Interviewer: What chemical problem does this site pose for an antibody?

Designer: The target is a bacterial protein, the plasmid maintenance system killer, and the site is a largely helical surface where greasy side chains lie among acidic and basic ones. A binder has to cover the nonpolar parts while accommodating the charges beside them. Every structure here is modelled, and every effect on binding is a computed judgment of the modelled interface, not a measurement.

Interviewer: The target sequence is: MIKNIVGKITKDIAGKGTSKKFPKKLNDRAIFILMALSDVNDFKDLKKICEPPSLKIHKLKGSMKDYWSITIQKPWCIIFKYHRGDFIDVEIGDYHD

The starting antibody Fv is: VH: QVQLVQSGAEVKKPGSSVKVSCKASGGDFLLYSFSWVRQAPGQGLEWMGWIRAGMGKTNYAQKFQGRVIITADESSNTAYMELNSLKSEDTAVYYCAKLWFFINFDGKVRYNMLLEIWGQGTMVTVSS VL: DIVLTQTPLSLPVSLGDQASISCRSSQSLVDSNGNTWLHWYLQKPGQSPKLLIYKASNRASGVPDRFSGSGSGTDFTLKISRVEAEDLGVYFCSQSFQDGTSTFGAGTKLELK

Folding the sequences together gives this model.
Amino acid sequence: MIKNIVGKITKDIAGKGTSKKFPKKLNDRAIFILMALSDVNDFKDLKKICEPPSLKIHKLKGSMKDYWSITIQKPWCIIFKYHRGDFIDVEIGDYHD
Amino acid sequence: QVQLVQSGAEVKKPGSSVKVSCKASGGDFLLYSFSWVRQAPGQGLEWMGWIRAGMGKTNYAQKFQGRVIITADESSNTAYMELNSLKSEDTAVYYCAKLWFFINFDGKVRYNMLLEIWGQGTMVTVSS
Amino acid sequence: DIVLTQTPLSLPVSLGDQASISCRSSQSLVDSNGNTWLHWYLQKPGQSPKLLIYKASNRASGVPDRFSGSGSGTDFTLKISRVEAEDLGVYFCSQSFQDGTSTFGAGTKLELK
Repeated sequence: MIKNIVGKITKDIAGKGTSKKFPKKLNDRAIFILMALSDVNDFKDLKKICEPPSLKIHKLKGSMKDYWSITIQKPWCIIFKYHRGDFIDVEIGDYHD
Repeated sequence: QVQLVQSGAEVKKPGSSVKVSCKASGGDFLLYSFSWVRQAPGQGLEWMGWIRAGMGKTNYAQKFQGRVIITADESSNTAYMELNSLKSEDTAVYYCAKLWFFINFDGKVRYNMLLEIWGQGTMVTVSS
Repeated sequence: DIVLTQTPLSLPVSLGDQASISCRSSQSLVDSNGNTWLHWYLQKPGQSPKLLIYKASNRASGVPDRFSGSGSGTDFTLKISRVEAEDLGVYFCSQSFQDGTSTFGAGTKLELK
């Protein structure tokens, strides 16, 4: 379950379906990933949904080692923490590196 | 833009089943959700259920639970609605529609939706 | 379940008239974030329904500005400032306030006198 979302882009895409700071061509993809996070009960189900190579799910390193990332389309991704079936601090962002 | 083209009209006998198709073009099929709505002659609109094509998750209206099966096939970019144990009351035009989902976070997750793009409709006549 | 009551069920008009269609909900359609989950669809004769107004007052793409939606809470109105022949058909209100579901009003037929 998604526990919370972070940032204006994330809140706009989730609640309004669009954001001025986010490419409109990517709206459907971002919404799909957010719905997948809200619907899955465990991490195995999420990995199965992300099997298509274009979604690339991976764990971040360094100062963000507690975060996972799902690619929307470079440079855009969704990051989050995962704990006992919950997705925490879910955020759409532009992460070039 | 997304376009939805449905299968042709069907005439069925009571007790049989019908499977209506809804082919999507102009987008990424696995990202979409599809709803089915019917309209009996001279009547209003009745929501039947939806599917999330990429995840296969479904939700059915209580009235149709146990009789309706909604599926999606990525290889053909087609959503399907199958209605079993047909009765004369099931005579209607059946529409598919692409959904626009909204996700609200207010202590819990809630889904709000609207039917953004509609197919042309499929007439199903159930008569003996 | 949320019940939507549309009035009138039939609205005879002359071209150029102003038209007003009402939709009343059995409970509030406003969420805790202030969003209103009431929508309007138009079904022209022989056609499928099309989205006209969403979230009470937002016109869908390509909808002329003579259409306006208003209301909050339980009472909603669709207005057409000057009826044209292409506006004839059945208008449905719909709610999507209930989680993951949708229901429709009975419809209002806009027709020539």

How do we tell the residues apart?

Designer: H: marks the antibody's heavy chain and L: its light chain, while residues without a prefix belong to the target. Numbering runs sequentially along each chain. Each mutant is made from the current lead and compared with it, beginning with the starting Fv.

Interviewer: Take H:R52Y, in CDR-H2. The arginine lies against M35 and forms a salt bridge with D39. What does tyrosine do?

Designer: Predicted affinity is about the same, so the arginine stays. Tyrosine keeps M35 and adds F32, but the salt bridge goes, as does the hydrogen bond from H:Y111 to D39. H:M55 also trades D39 and I49 for M35. The added nonpolar contact may roughly offset the lost polar ones.

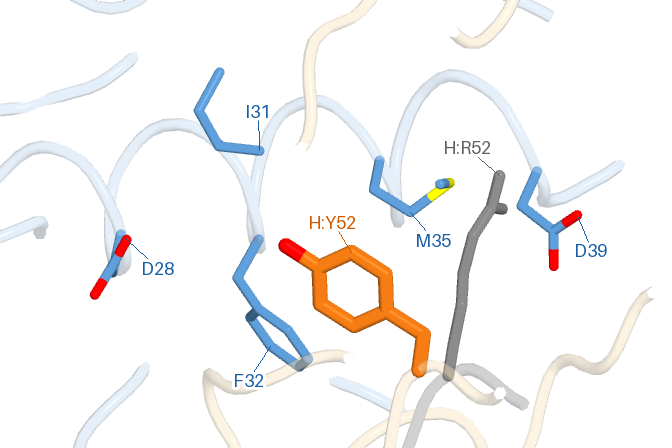
H:R52Y is shown near F32, M35 and D39, with the old side chain gray, the new one orange and target residues blue. Dashes in these pictures mark polar contacts in a single prediction; the description keeps to bonds found in a majority of the models.

Interviewer: In CDR-H3, H:I103 touches A14, L34 and M35, and its backbone hydrogen-bonds to that of A14. What about H:I103L?

Designer: Binding is predicted to be essentially unchanged, and the substitution is not kept. Leucine gives up the packing against A14 but retains L34, M35 and the backbone bond. This spot seems to accept either branching pattern.

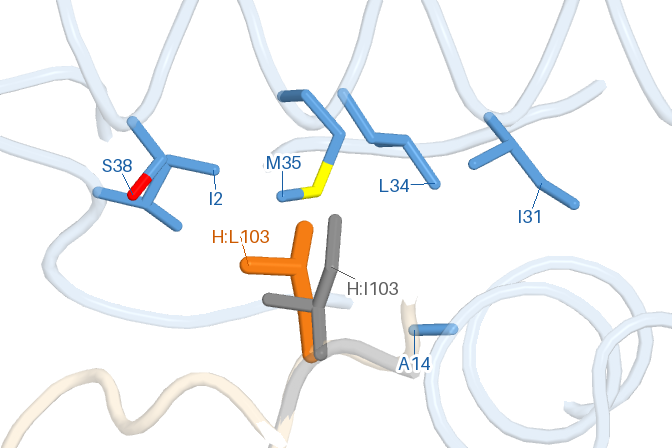
H:I103L is shown with A14, I31, L34 and M35.

Interviewer: H:Y111, in the same loop, rests on M35 and hydrogen-bonds to S38 and D39. How does H:Y111D fare?

Designer: It is expected to reduce affinity, so tyrosine remains. Those contacts vanish, and the new carboxylate sits near the negatively charged D39. Repulsion and the missing ring probably both contribute, outweighing small gains elsewhere, such as H:V109 meeting S38.

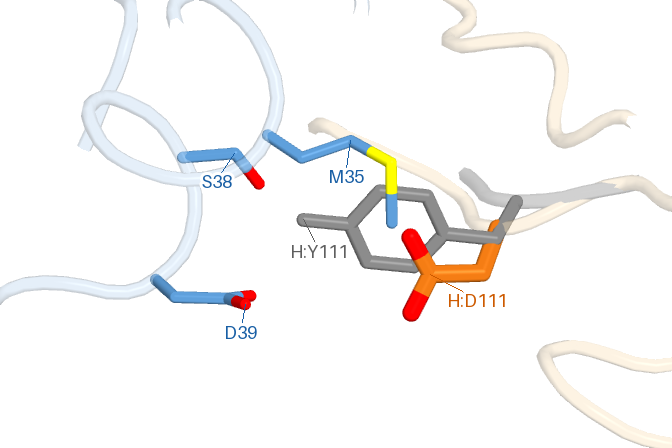
H:Y111D is shown beside M35, S38 and D39.

Interviewer: H:F101, also in CDR-H3, contacts M35. What happens with H:F101I?

Designer: The substitution is computed to be roughly neutral and is not carried forward. Isoleucine still reaches M35, though H:Y111 loses its hydrogen bond to S38. A nonpolar side chain appears sufficient here, with or without a ring.

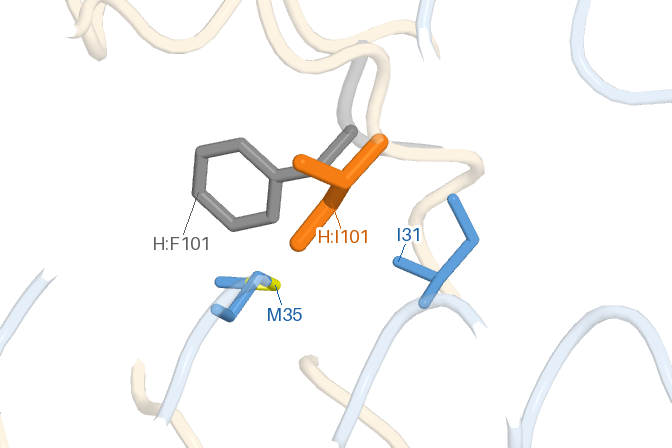
H:F101I is shown with I31 and M35.

Interviewer: H:M113 lies further along CDR-H3 and has no consistent contact with the target. What is the call on H:M113P?

Designer: It is predicted to strengthen binding, and this mutant becomes the current lead. The proline has no lasting contact either, but H:W100 now reaches N27 and I31, and H:V109 reaches S38. Proline restricts the backbone, so it may hold this long loop in a shape that presents other side chains better.

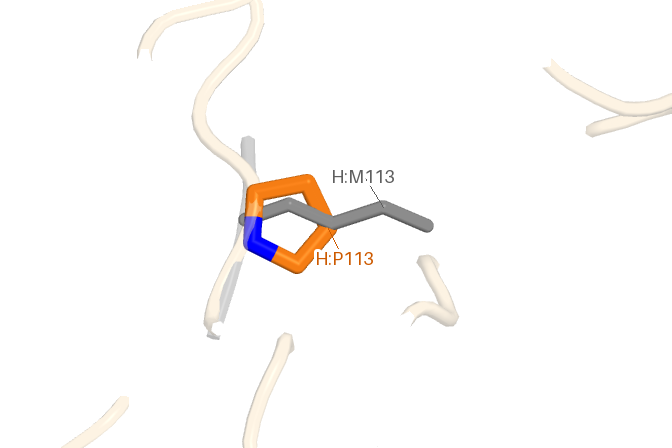
H:M113P is shown with no target residue close enough to draw.

Interviewer: Over in CDR-H1, H:Y32 leans against the target's D28. What comes of H:Y32F?

Designer: No appreciable change in affinity is expected, and the current lead keeps tyrosine. Phenylalanine only grazes D28, which suggests that neither the hydroxyl nor that contact contributes much.

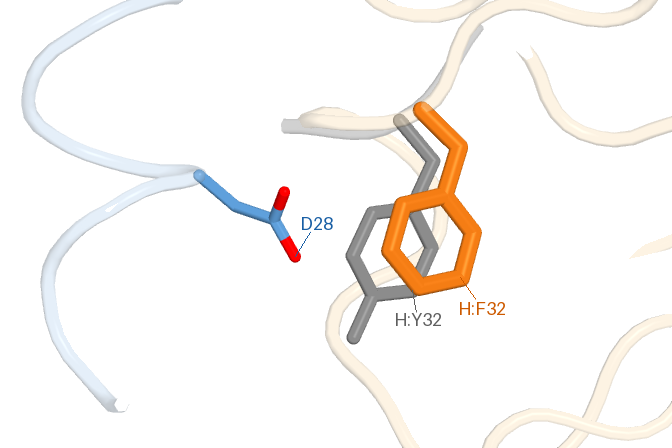
H:Y32F is shown next to the target's D28.

Interviewer: In the current lead, H:F102 of CDR-H3 covers G15, K16 and G17. What does H:F102M do?

Designer: It is predicted to weaken binding sharply, so phenylalanine stays. Methionine merely brushes A14, K16 and G17. H:I103 gains a backbone hydrogen bond to G15, but H:W100 loses N27. Glycines leave the target's backbone exposed, and a flat ring probably lies across that surface better than a flexible chain can.

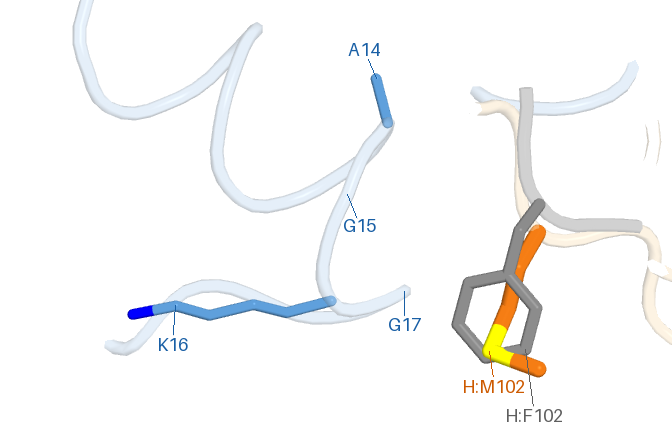
H:F102M is shown with A14, G15, K16 and G17.

Interviewer: H:L115, near the end of CDR-H3, does not regularly touch the target. And H:L115F?

Designer: Predicted affinity is higher, so it joins H:M113P in the current lead. The phenylalanine also stays out of regular contact, and nothing changes in the contacts elsewhere to explain the result. Better support for the base of the loop is possible, but that is a guess.

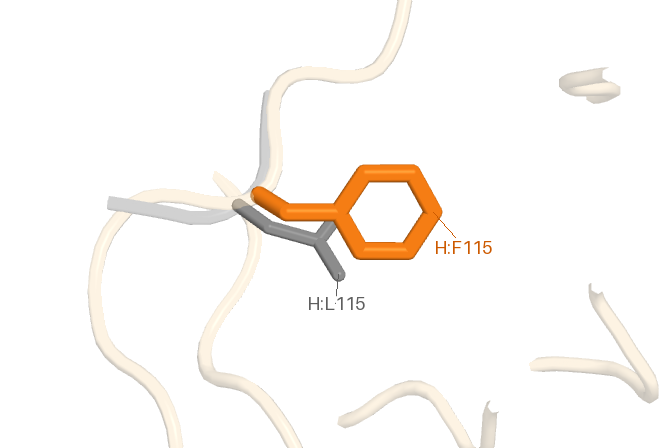
H:L115F is shown without target residues, none being near enough to draw.

Interviewer: H:L31, in CDR-H1, sits against the target's D28, R29 and F32. How does H:L31F compare?

Designer: It is expected to enhance affinity greatly and is carried into the current lead. Phenylalanine keeps all of those partners and extends to P53 and L55, while neighboring H:L30 settles against P52 and P53. The larger ring appears to bridge the target's helix and an adjacent loop, covering nonpolar surface that leucine cannot reach.

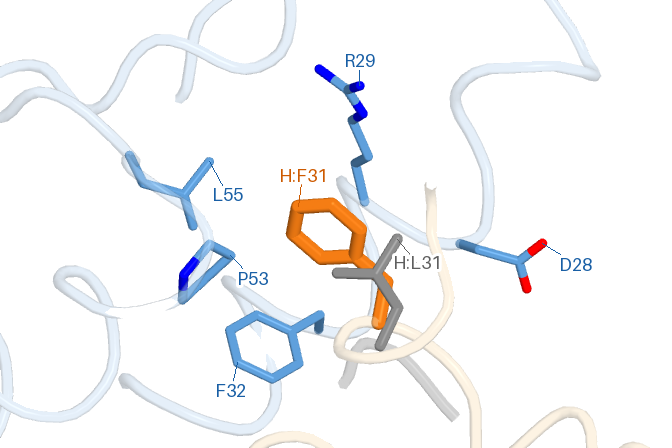
H:L31F is shown among the target's D28, R29, F32, P53 and L55.

Interviewer: With H:L115F and H:L31F in place, H:F102 still spans G15, K16 and G17. What does H:F102M do in this background?

Designer: The substitution is computed to be unfavorable, though less severely than before, and is again left out. Methionine holds G15 and K16 but misses G17. H:W100 gains a hydrogen bond to the G17 backbone while losing I13, N27 and I31. The phenylalanine may therefore help position that tryptophan as well as cover its own patch.

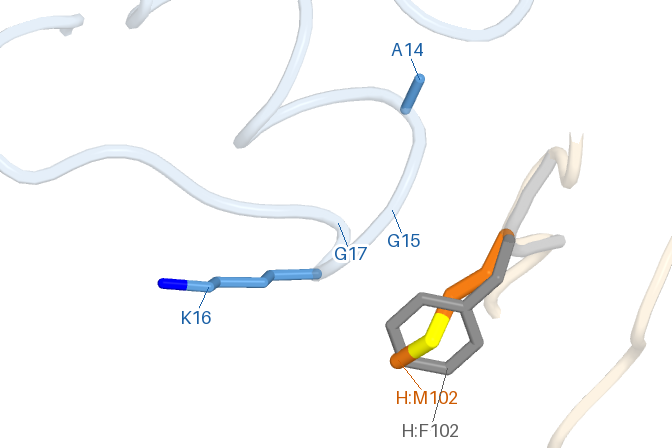
H:F102M is shown in this background alongside A14, G15, K16 and G17.

Interviewer: H:F31 now touches the target's D28, R29, F32, P53 and L55. What about H:F31Q?

Designer: Predicted affinity is far lower, and the current lead stands. Glutamine retains only R29 and F32. H:L30 comes away from P52 and P53, and the salt bridge between H:D28 and R29 is lost. Taken with leucine, this suggests that the position rewards both size and nonpolar character, and that neighboring contacts depend on it.

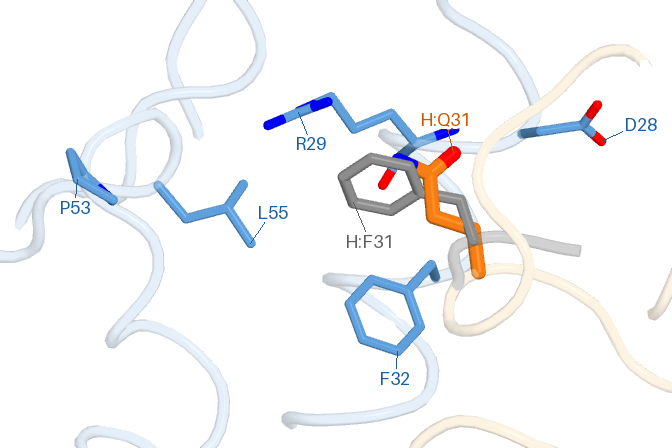
H:F31Q is shown with the target's D28, R29, F32, P53 and L55.

Interviewer: H:V109, in CDR-H3, lies against S38. What follows from H:V109P?

Designer: That is expected to hurt binding, so valine is retained. Proline keeps S38 and adds M1, but H:W100 leaves I13, N27 and I31, gaining a hydrogen bond to the G17 backbone. A backbone constraint here may bend the loop in a way that unseats the tryptophan, so the effect of a proline seems to depend on where it goes.

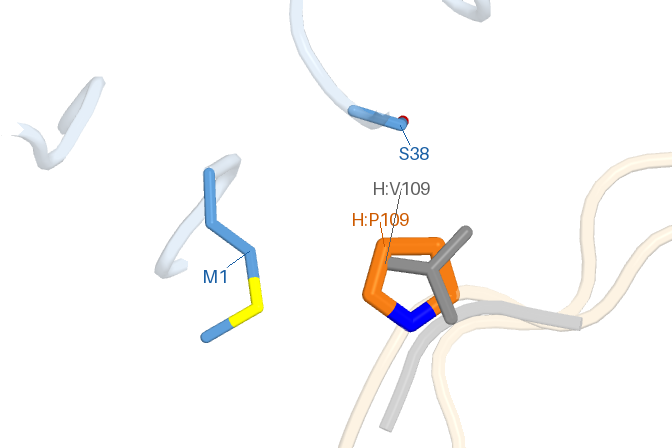
H:V109P is shown with M1 and S38.

Interviewer: Return to H:F102 and its contacts with G15, K16 and G17. How does H:F102W do?

Designer: Tryptophan is predicted to weaken binding and is not adopted. It lies against G15 and K16 and hydrogen-bonds to both backbones, yet it loses G17, and H:L30 loses P53. Neither methionine nor tryptophan covers the whole stretch as phenylalanine does, so fit probably matters more than extra hydrogen bonds or aromatic character alone.

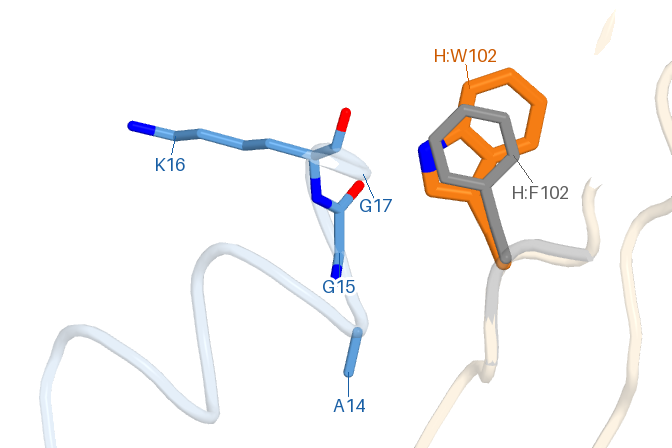
H:F102W is shown with A14, G15, K16 and G17.

Interviewer: The antibody's own H:D28, in CDR-H1, forms a salt bridge with R29. What is the effect of H:D28S?

Designer: It is expected to reduce affinity, so the aspartate stays. Serine hardly reaches R29, and both H:L30 and H:F31 lose P53, although H:Y111 gains a hydrogen bond to S38. The charge pair likely contributes directly and also helps hold CDR-H1 against the target.

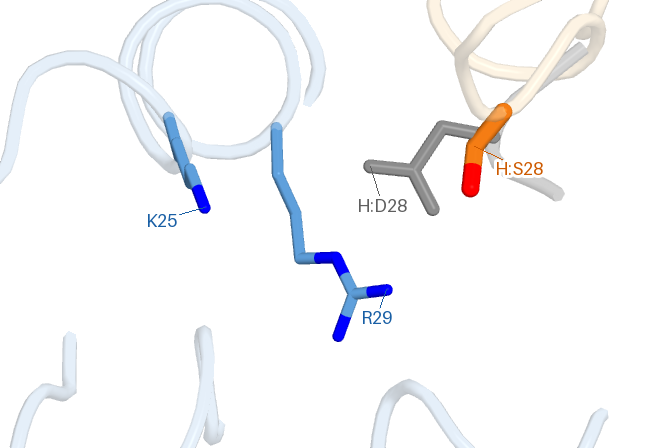
H:D28S is shown near K25 and R29.

Interviewer: In the current lead, H:Y111 contacts M35, S38 and D39, with hydrogen bonds to D39 and the M35 backbone. What about H:Y111E?

Designer: Glutamate is computed to be strongly unfavorable, and tyrosine is kept. The packing and hydrogen bonds disappear, another negative charge sits beside D39, and H:W100 loses I13, N27 and I31. Both acids tried here point to a mismatch with D39, though neither separates repulsion from loss of the ring.

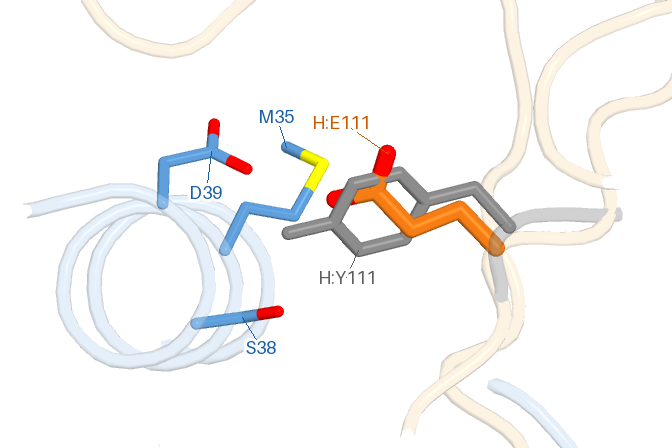
H:Y111E is shown beside M35, S38 and D39.

Interviewer: Which design comes out best overall?

Designer: The one carrying H:L31F, H:M113P and H:L115F, whose predicted affinity is far higher than that of the starting Fv and whose interface is modelled with confidence. Its sequence is: VH: QVQLVQSGAEVKKPGSSVKVSCKASGGDFLFYSFSWVRQAPGQGLEWMGWIRAGMGKTNYAQKFQGRVIITADESSNTAYMELNSLKSEDTAVYYCAKLWFFINFDGKVRYNPLFEIWGQGTMVTVSS VL: DIVLTQTPLSLPVSLGDQASISCRSSQSLVDSNGNTWLHWYLQKPGQSPKLLIYKASNRASGVPDRFSGSGSGTDFTLKISRVEAEDLGVYFCSQSFQDGTSTFGAGTKLELK

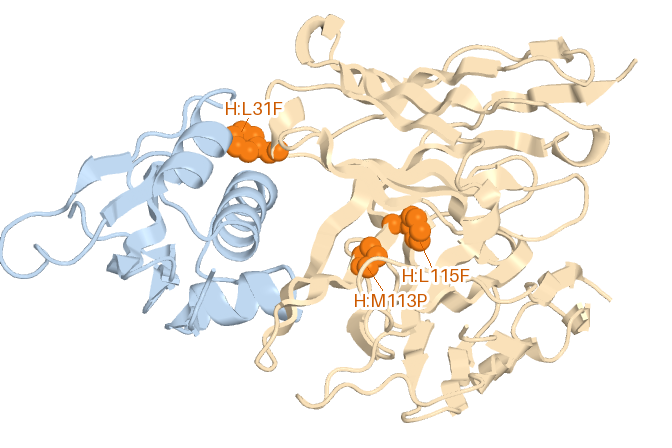
The whole final complex is shown with the target pale blue, the binder pale orange and the side chains that differ from the start as orange spheres.

Interviewer: So what does this target want from a binder?

Designer: The predictions favor an interface carried by the heavy chain, with the light chain adding only a hydrogen bond from L:K55 to the G15 backbone. In CDR-H1, they favor phenylalanine at H:31, reaching from F32 to P53 and L55, and aspartate at H:28, facing R29. In CDR-H3, they favor phenylalanine at H:102, across G15 to G17, and tyrosine at H:111, beside M35 and D39. Proline at H:113 and phenylalanine at H:115 are preferred without direct contact. H:W100 is never substituted, but several unfavorable mutants pull it off N27 and I31, so its placement seems worth preserving.

There is more latitude at H:101 and H:103, which accept the other nonpolar side chains tried, and at H:32 and H:52, which tolerate phenylalanine and tyrosine respectively. The predictions argue against an acid at H:111, glutamine at H:31, serine at H:28, proline at H:109, and methionine or tryptophan at H:102.